The binder covers a surface on the mannose-specific EIIAB component of a bacterial phosphotransferase system (PTS), from the Terrabacteria group. This surface is mostly helical, with exposed hydrophobic side chains, and it takes in adjoining loops and the acidic tail of the chain shown. All structures and outcomes described here are model predictions, and none comes from an experiment.

Target sequence: MLGLIVTGHGNFATGLQSSLRLIAGEKENMCFVDFEEKDSVEDLAGKLSVAIDSLTDVDGILFLCDLTGGSPFKTAVELSVKNDKPMEVIGGSNLPMVIELSMAKDFIDSLETLTNMAISTGKDSIVKFAFTAHKEDNNDEDGI

Starting minibinder, 79 residues: SRELSRRFIKAAREIVEHAKRQLGKLKSPEDRYWFKETFRKVYKQFLNVMRYVARKKGLEEILPELEKTIKKMFEEAVS

Predicted starting complex, target first:
Amino acid sequence: MLGLIVTGHGNFATGLQSSLRLIAGEKENMCFVDFEEKDSVEDLAGKLSVAIDSLTDVDGILFLCDLTGGSPFKTAVELSVKNDKPMEVIGGSNLPMVIELSMAKDFIDSLETLTNMAISTGKDSIVKFAFTAHKEDNNDEDGI
Amino acid sequence: SRELSRRFIKAAREIVEHAKRQLGKLKSPEDRYWFKETFRKVYKQFLNVMRYVARKKGLEEILPELEKTIKKMFEEAVS
């Protein structure tokens, strides 16, 4: 069983939580931690430590951060090297990553596999609108 | 094998029941339409996870019947 911690500047984490709740519903073993304007880096580290400790039944944790190299990302990396539990950290997270991983974390036991899936989904979900795509008859995956 | 299929069906039912509750709150036909389109993306992501896990466990033979069941559940949610 793997856990997820979403963290970023402002309401990045709780904003994505709100969207997840609307679209797919909340899942267990997920935490959403904002780095708010009022927070120091020490305050953020405290909030992330509480989130880590709240994930009692997980064998590993994947952090989904907004920006590579920002304070949430750096703090997550620092905490990951201090903790005995395996941890991985991603920057550049988006809503499709959060949705897919909220489902996948209950079925995937490898933290490395879950991390690679997150990266692939995040990249593949970024698409440009194209009129040709709208006019094509879609394949059998449109069967809903 | 059968336990993995049961776990996927349970997870799919939770997602479907949530979608039904959200659709029940939406008044506008346009809002309901776009929620259904968004939900179809969630369905595709769920299938991707399910196929990946079954292949990794060497249990691909469960997929034809399991996918048929899951598709029916998701279609009923957005009908």

In the starting design, the binder's first helix sets Arg7, Phe8 and Ala11 against target Phe107, while binder His18 meets the target backbone between Arg21 and Gly25. The second helix runs across target Glu100, Met103 and Ala104 toward Ile108 and Met117. The second and third helices both touch target Ile144, at the end of the tail. Every mutation below is in the binder and is made on the running best, initially this starting design.

## Variant 1: F39I/K56E

In terms of binding the target, F39I/K56E is predicted to make the binder superior to the starting design. Position 39, on the second helix, only grazes target Ile23 as either Phe or Ile. Farther along, Lys56 has no lasting contact, and Glu56 just brushes target Thr113.

The clearer gains lie elsewhere: binder Val42 settles on target Met103, and binder Leu47 and Arg51 engage target Asp142, the latter through a salt bridge. The helix may sit differently, though neither mutation can be credited alone. Both are carried forward.

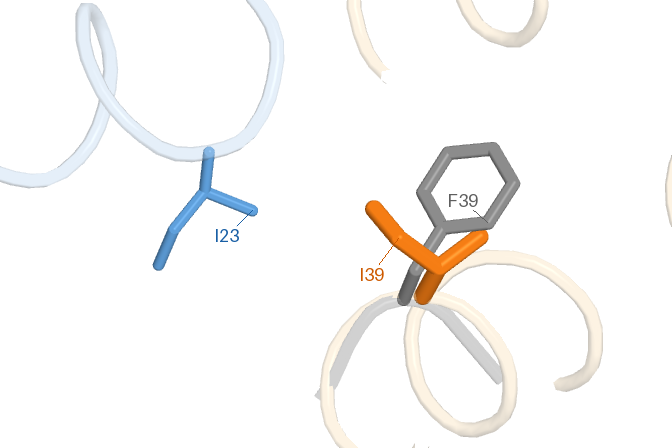
F39I beside target Ile23, with the old side chain in gray, the new one in orange and the target in blue. In every panel, a dashed line is a polar contact in that particular model; the discussion ignores those that don't recur across predictions.

## Variant 2: A11W/L47R

With A11W/L47R, computed binding comes out weaker than for the running best. Ala11 touches only target Phe107, whereas Trp11 also reaches Lys27, Met103 and Asp106, hydrogen-bonding to the last. Arg47 trades leucine's contact with target Asp142 for a salt bridge to Asp140.

Meanwhile, binder Val42 and Gln45 lose their packing on target Met103 and Glu100, and binder Arg51 loses its salt bridge. Larger side chains may be buying contacts at their neighbors' expense. The pair is dropped.

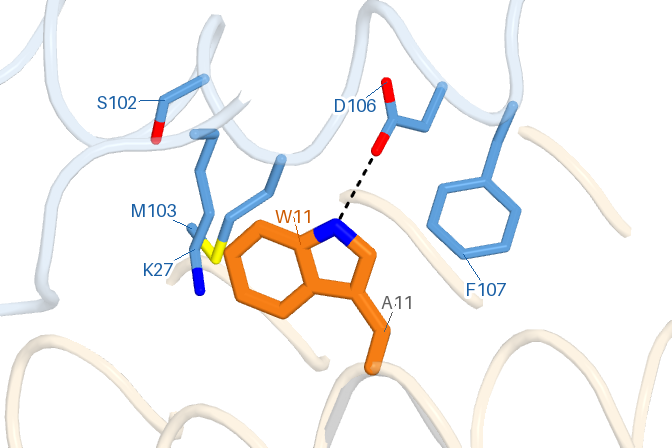
A11W among target Lys27, Ser102, Met103, Asp106 and Phe107.

## Variant 3: V53L

The prediction for V53L is affinity-reducing. Valine and leucine both rest on target Phe107 from the second helix, so the contacts do not explain the difference. One possibility is that the longer leucine crowds a spot where the proteins already lie close together. Val53 stays.

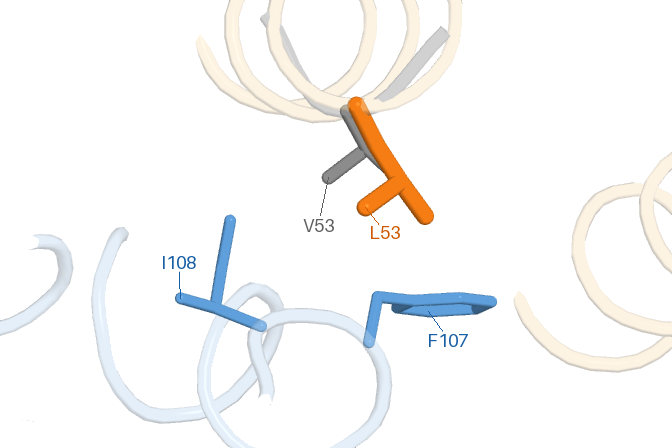
V53L next to target Phe107 and Ile108.

## Variant 4: F8M/K57R

In mutant F8M/K57R, modelled target binding is preserved. Met8 lies against target Phe107 as Phe8 does, and binder Leu4 joins it there. On the second helix, Lys57 has a salt bridge to target Asp109, which Arg57 exchanges for a hydrogen bond to the Phe107 backbone. The mutations could each be harmless or could offset one another. Neither is kept.

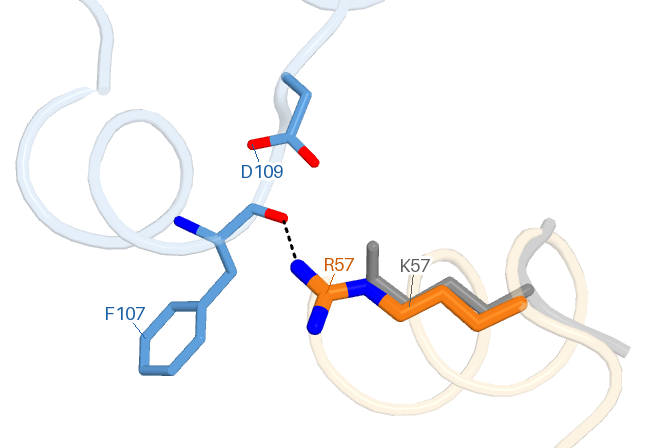
K57R with target Phe107 and Asp109.

## Variant 5: Q45M

Q45M is expected to leave the binder on par with the running best. Gln45, midway along the second helix, hydrogen-bonds to the backbone of target Pro96 and leans on Glu100. Methionine cannot donate that bond, but it spreads over target Pro96, Ile99, Glu100 and Met103. Broader nonpolar contact seems to repay the lost polar one, and Gln45 remains.

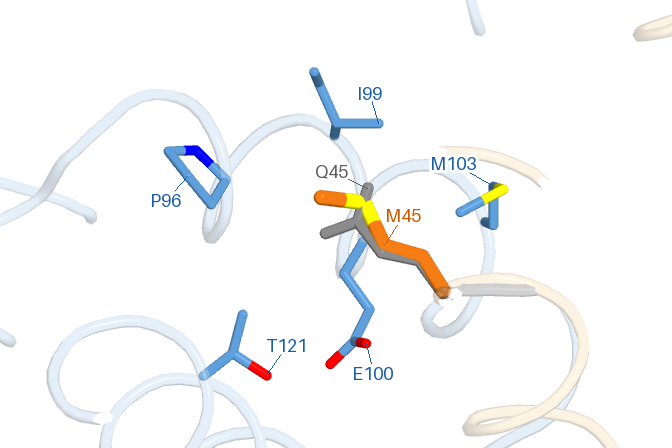
Q45M among target Pro96, Ile99, Glu100, Met103 and Thr121.

## Variant 6: R40Q

With R40Q, predicted binding comes out about equal to that of the running best. Arg40, on the second helix, both touches target Ile144 and hydrogen-bonds to its backbone. Gln40 keeps only the side-by-side contact, and binder Lys71 also lets go of Ile144. Chain ends are often mobile, which may be why these interactions appear to be worth little. The running best is unchanged.

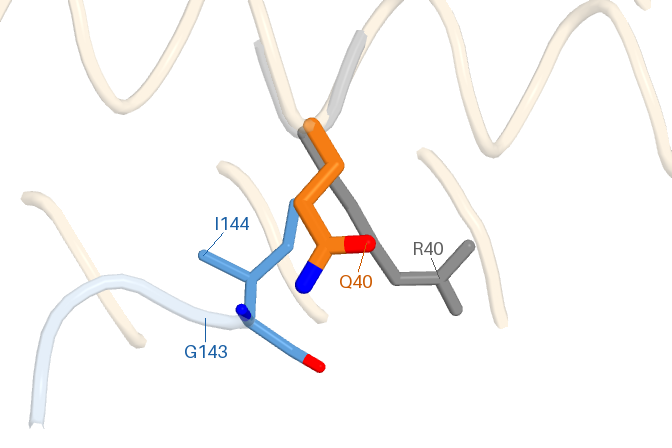
R40Q near target Gly143 and Ile144.

## Variant 7: N48P

N48P is computed to be affinity-reducing. Asn48 only skims target Glu100, and Pro48 has no stable partner, so little is lost directly. Proline, however, lacks the backbone NH that a helix needs, and here it falls in the middle of the second helix.

The surrounding changes fit a distortion. Binder Phe46 leaves target Met103, binder Val49 shifts from target Glu100 to Met117, and binder Tyr52 gives up target Met117 while gaining a hydrogen bond to Thr113. Asn48 is retained.

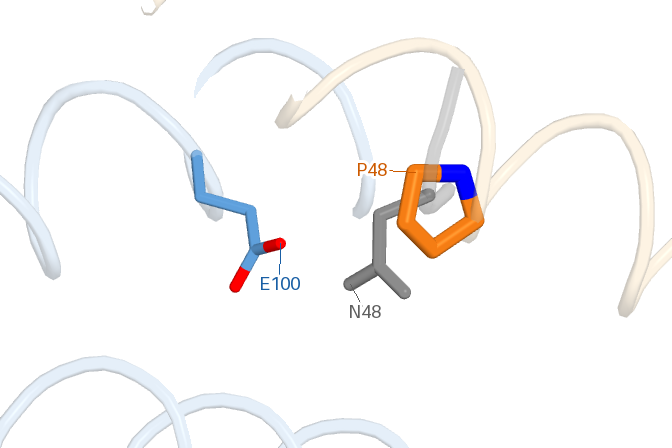
N48P opposite target Glu100.

## Variant 8: H18F/R40Y

For mutant H18F/R40Y, predicted target binding is diminished. His18 hydrogen-bonds to the backbone of target Arg21, Leu22 and Gly25, where a helix ends and leaves polar groups exposed. Phe18 covers target Ile23, Ala24 and Gly25 but cannot make such bonds.

Tyr40 loses the arginine's hold on target Ile144, binder Ile15 comes off target Met103, and binder Leu47 and Arg51 release target Asp142. The missing histidine bonds are a plausible cause, although the two mutations are not separated. Both are discarded.

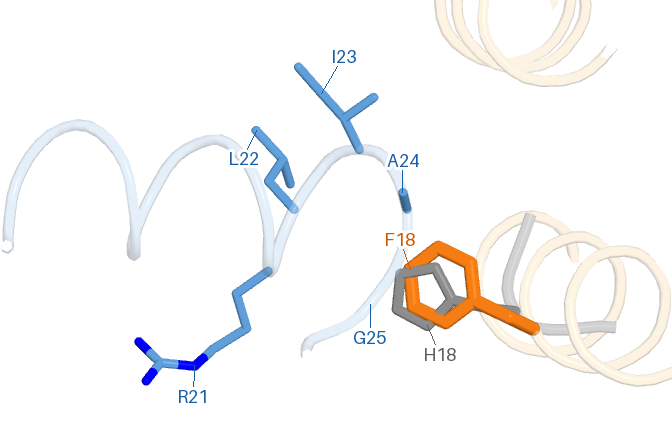
H18F against target Arg21, Leu22, Ile23, Ala24 and Gly25.

## Variant 9: H18S/Y43M

H18S/Y43M is predicted to make the binder inferior to the running best. Ser18 still bonds to the backbone of target Arg21 and Gly25, but it lacks histidine's bond to Leu22 and its ring's contact with Ala24 and Gly25. On the second helix, Met43 fails to hold target Ile144 as Tyr43 does.

Binder Ile15 and Val42 gain packing, while binder Arg40, Gln45 and Leu47 lose some. Serine may be too small for its site, but either mutation could be responsible. Neither goes forward.

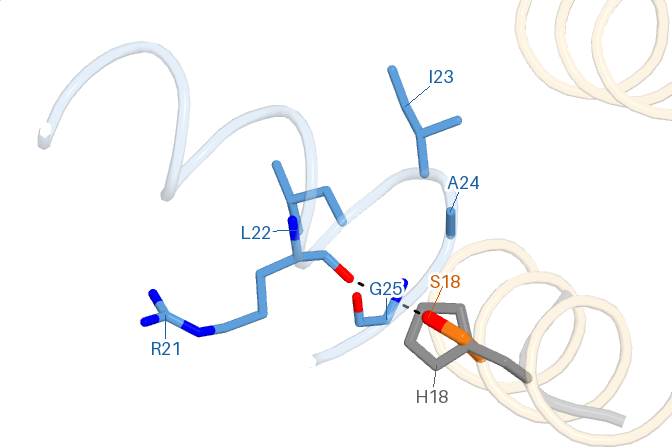
H18S beside the target stretch from Arg21 to Gly25.

## Variant 10: Y52I

With Y52I, modelled binding comes out stronger than for the running best. Tyr52, on the second helix, spans target Ile108, Thr113 and Met117. Ile52 keeps only Met117, and binder Val49 loses touch with target Glu100, so the contacts alone do not account for the gain. A compact aliphatic side chain may suit this largely nonpolar patch better than a long ring tipped with a hydroxyl. Y52I joins the running best.

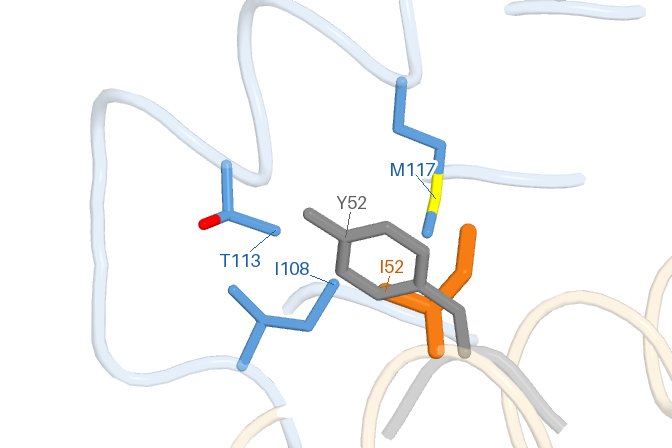
Y52I facing target Ile108, Thr113 and Met117.

## Variant 11: R7M/E56Y

The predicted effect of R7M/E56Y is affinity-reducing. Met7 stays on target Phe107 but forfeits arginine's hydrogen bond to the Asp106 backbone. Glu56, which in the running best now touches and hydrogen-bonds to target Thr113, becomes a tyrosine bonded to target Asp109.

Binder Lys57 loses its salt bridge to that aspartate, and binder Val42 leaves target Met103. New contacts from binder Val49 and Val78 apparently do not compensate. The cost cannot be divided between the mutations, and both are set aside.

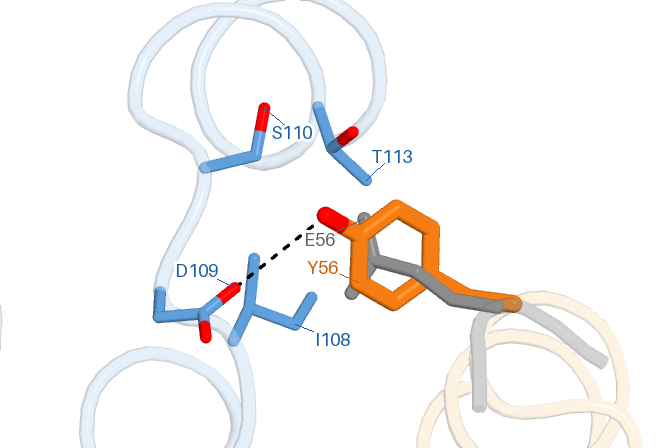
E56Y with target Ile108, Asp109, Ser110 and Thr113.

## Variant 12: H18Q/K71N

In mutant H18Q/K71N, computed target binding is diminished. Gln18 imitates histidine closely, keeping its contacts except for the hydrogen bond to the backbone of target Gly25. On the third helix, Asn71 no longer reaches target Ile144 as Lys71 does.

Binder Arg40 and Asn48 also lose hydrogen bonds, to target Ile144 and Glu100 respectively, and binder Leu47 parts from target Asp142. Several modest losses may be adding up. His18 and Lys71 stay.

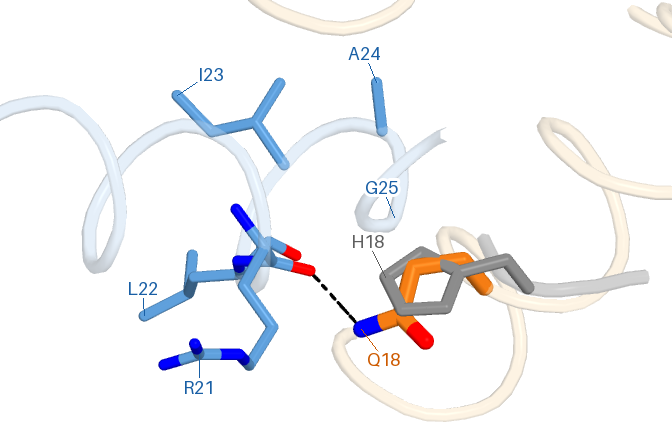
H18Q alongside target Arg21, Leu22, Ile23, Ala24 and Gly25.

## Variant 13: E56F

In terms of binding the target, E56F is expected to make the binder inferior to the running best. Glu56 rests on target Thr113 and hydrogen-bonds to it, whereas Phe56 makes only glancing contact. This polar edge of the site probably offers little to an aromatic ring, a reading that also fits the variant containing Tyr56. Glu56 is kept.

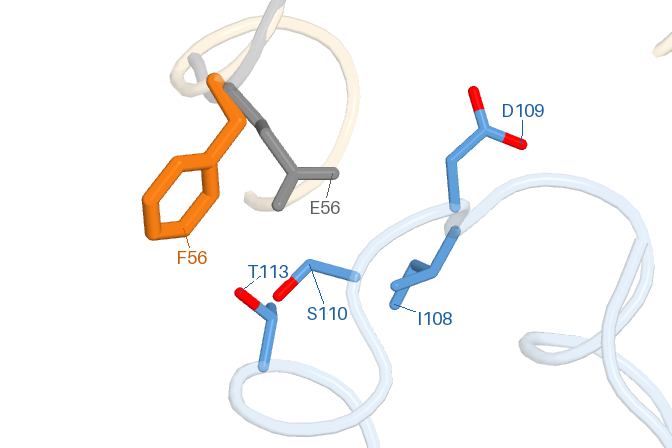
E56F near target Ile108, Asp109, Ser110 and Thr113.

## Variant 14: V53A

With V53A, predicted binding comes out stronger than for the running best. Val53 at this stage touches target Phe107 and Ile108. Ala53 touches only Phe107, but binder Val49 now reaches that ring too, and binder Ile52 picks up target Ile108. Binder Glu56 moves its hydrogen bond from target Thr113 to the Asp109 backbone.

Taken with the result for leucine, this suggests that a smaller side chain lets the second helix sit closer to the target. V53A is carried forward.

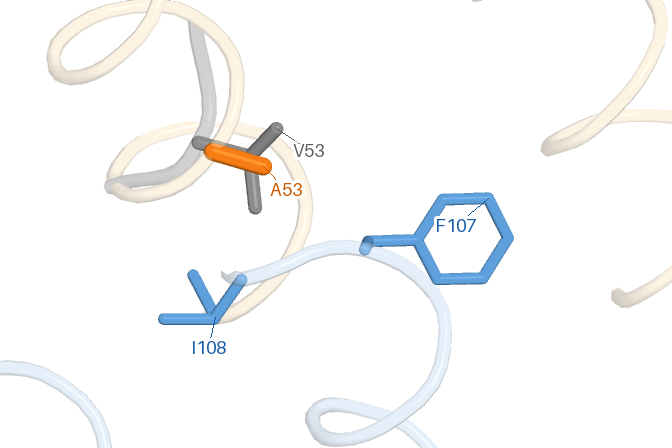
V53A beside target Phe107 and Ile108.

## Variant 15: F8L

F8L is modelled as affinity-neutral. Leu8 meets target Phe107 from the first helix, just as Phe8 does. Along with the variant containing Met8, this suggests that a sizeable hydrophobic side chain is enough here, with no need for an aromatic ring. Phe8 remains.

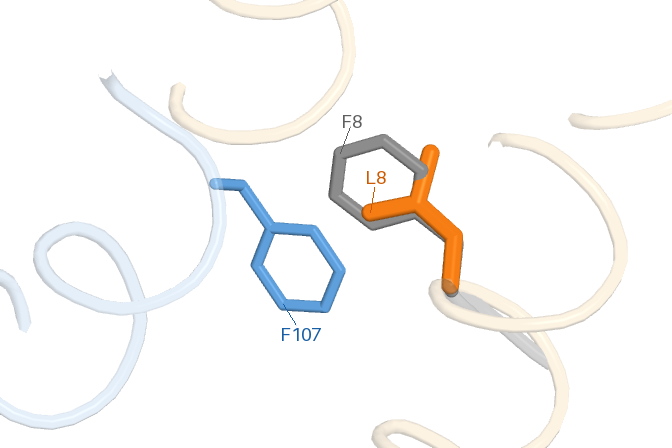
F8L against target Phe107.

## Variant 16: F8V/V78F

For mutant F8V/V78F, predicted target binding is diminished. Val8 keeps the contact with target Phe107. At the end of the third helix, Val78 lightly brushes target Ile144, while Phe78 finds no regular partner.

Binder Ile15 loses target Met103, and binder Lys71 and Glu75 lose target Ile144. Short, beta-branched valine may serve the first helix poorly, or the added ring may disturb the third. The pair does not distinguish these explanations, and it is not adopted.

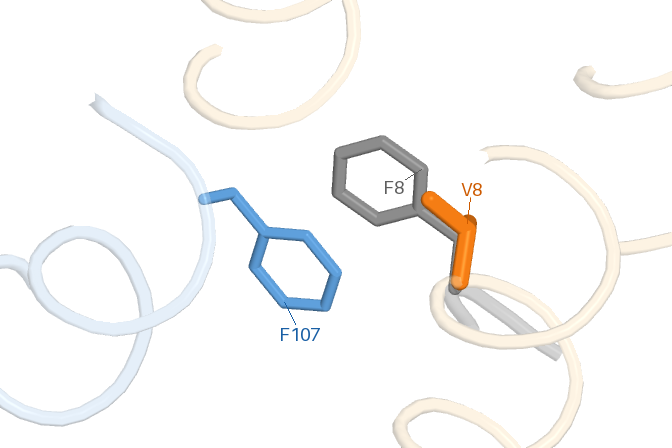
F8V next to target Phe107.

## The final design and what the target wants

The best design overall is variant 14, which carries F39I/Y52I/V53A/K56E. It is predicted to bind far better than the start, and its interface is modelled with confidence.

Final sequence: SRELSRRFIKAAREIVEHAKRQLGKLKSPEDRYWFKETIRKVYKQFLNVMRIAAREKGLEEILPELEKTIKKMFEEAVS

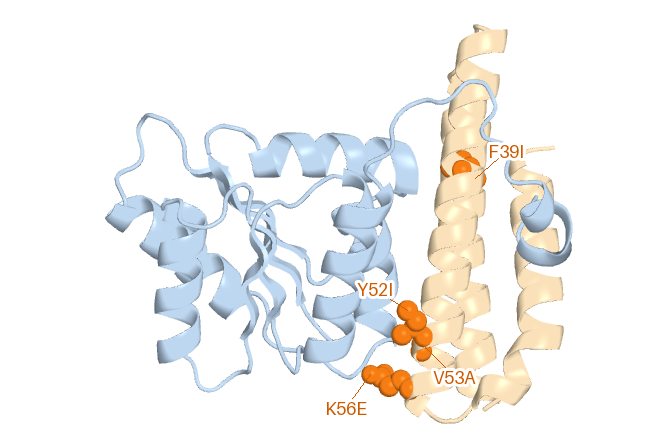
The whole final complex, with the target in pale blue, the binder in pale orange and the side chains that differ from the start as orange spheres.

The predictions favor a close hydrophobic fit around target Phe107 and Met103. Binder Arg7, Phe8, Ala11, Val49 and Ala53 surround the former, while binder Ile15, Val42, Phe46 and Val49 cover the latter. Binder position 53 does best small, and position 52 does better with isoleucine than tyrosine. Position 8 accepts phenylalanine or leucine, and position 45 glutamine or methionine.

Around that core, the predictions favor polar partners: binder Glu56 beside the target loop at Asp109 and Ser110, and binder His18 at the exposed target backbone from Arg21 to Gly25, although every replacement of His18 comes with a second mutation. Binder Leu47 and Arg51 hold target Asp142 in the tail, where the hydrogen bond from binder Arg40 appears dispensable.

The changes to avoid are proline within the second helix, a larger residue at 53, an aromatic ring at 56 and, less certainly, bulk at 11 or valine at 8. On this surface, the predictions tend to favor side chains that leave their neighbors room to reach the target.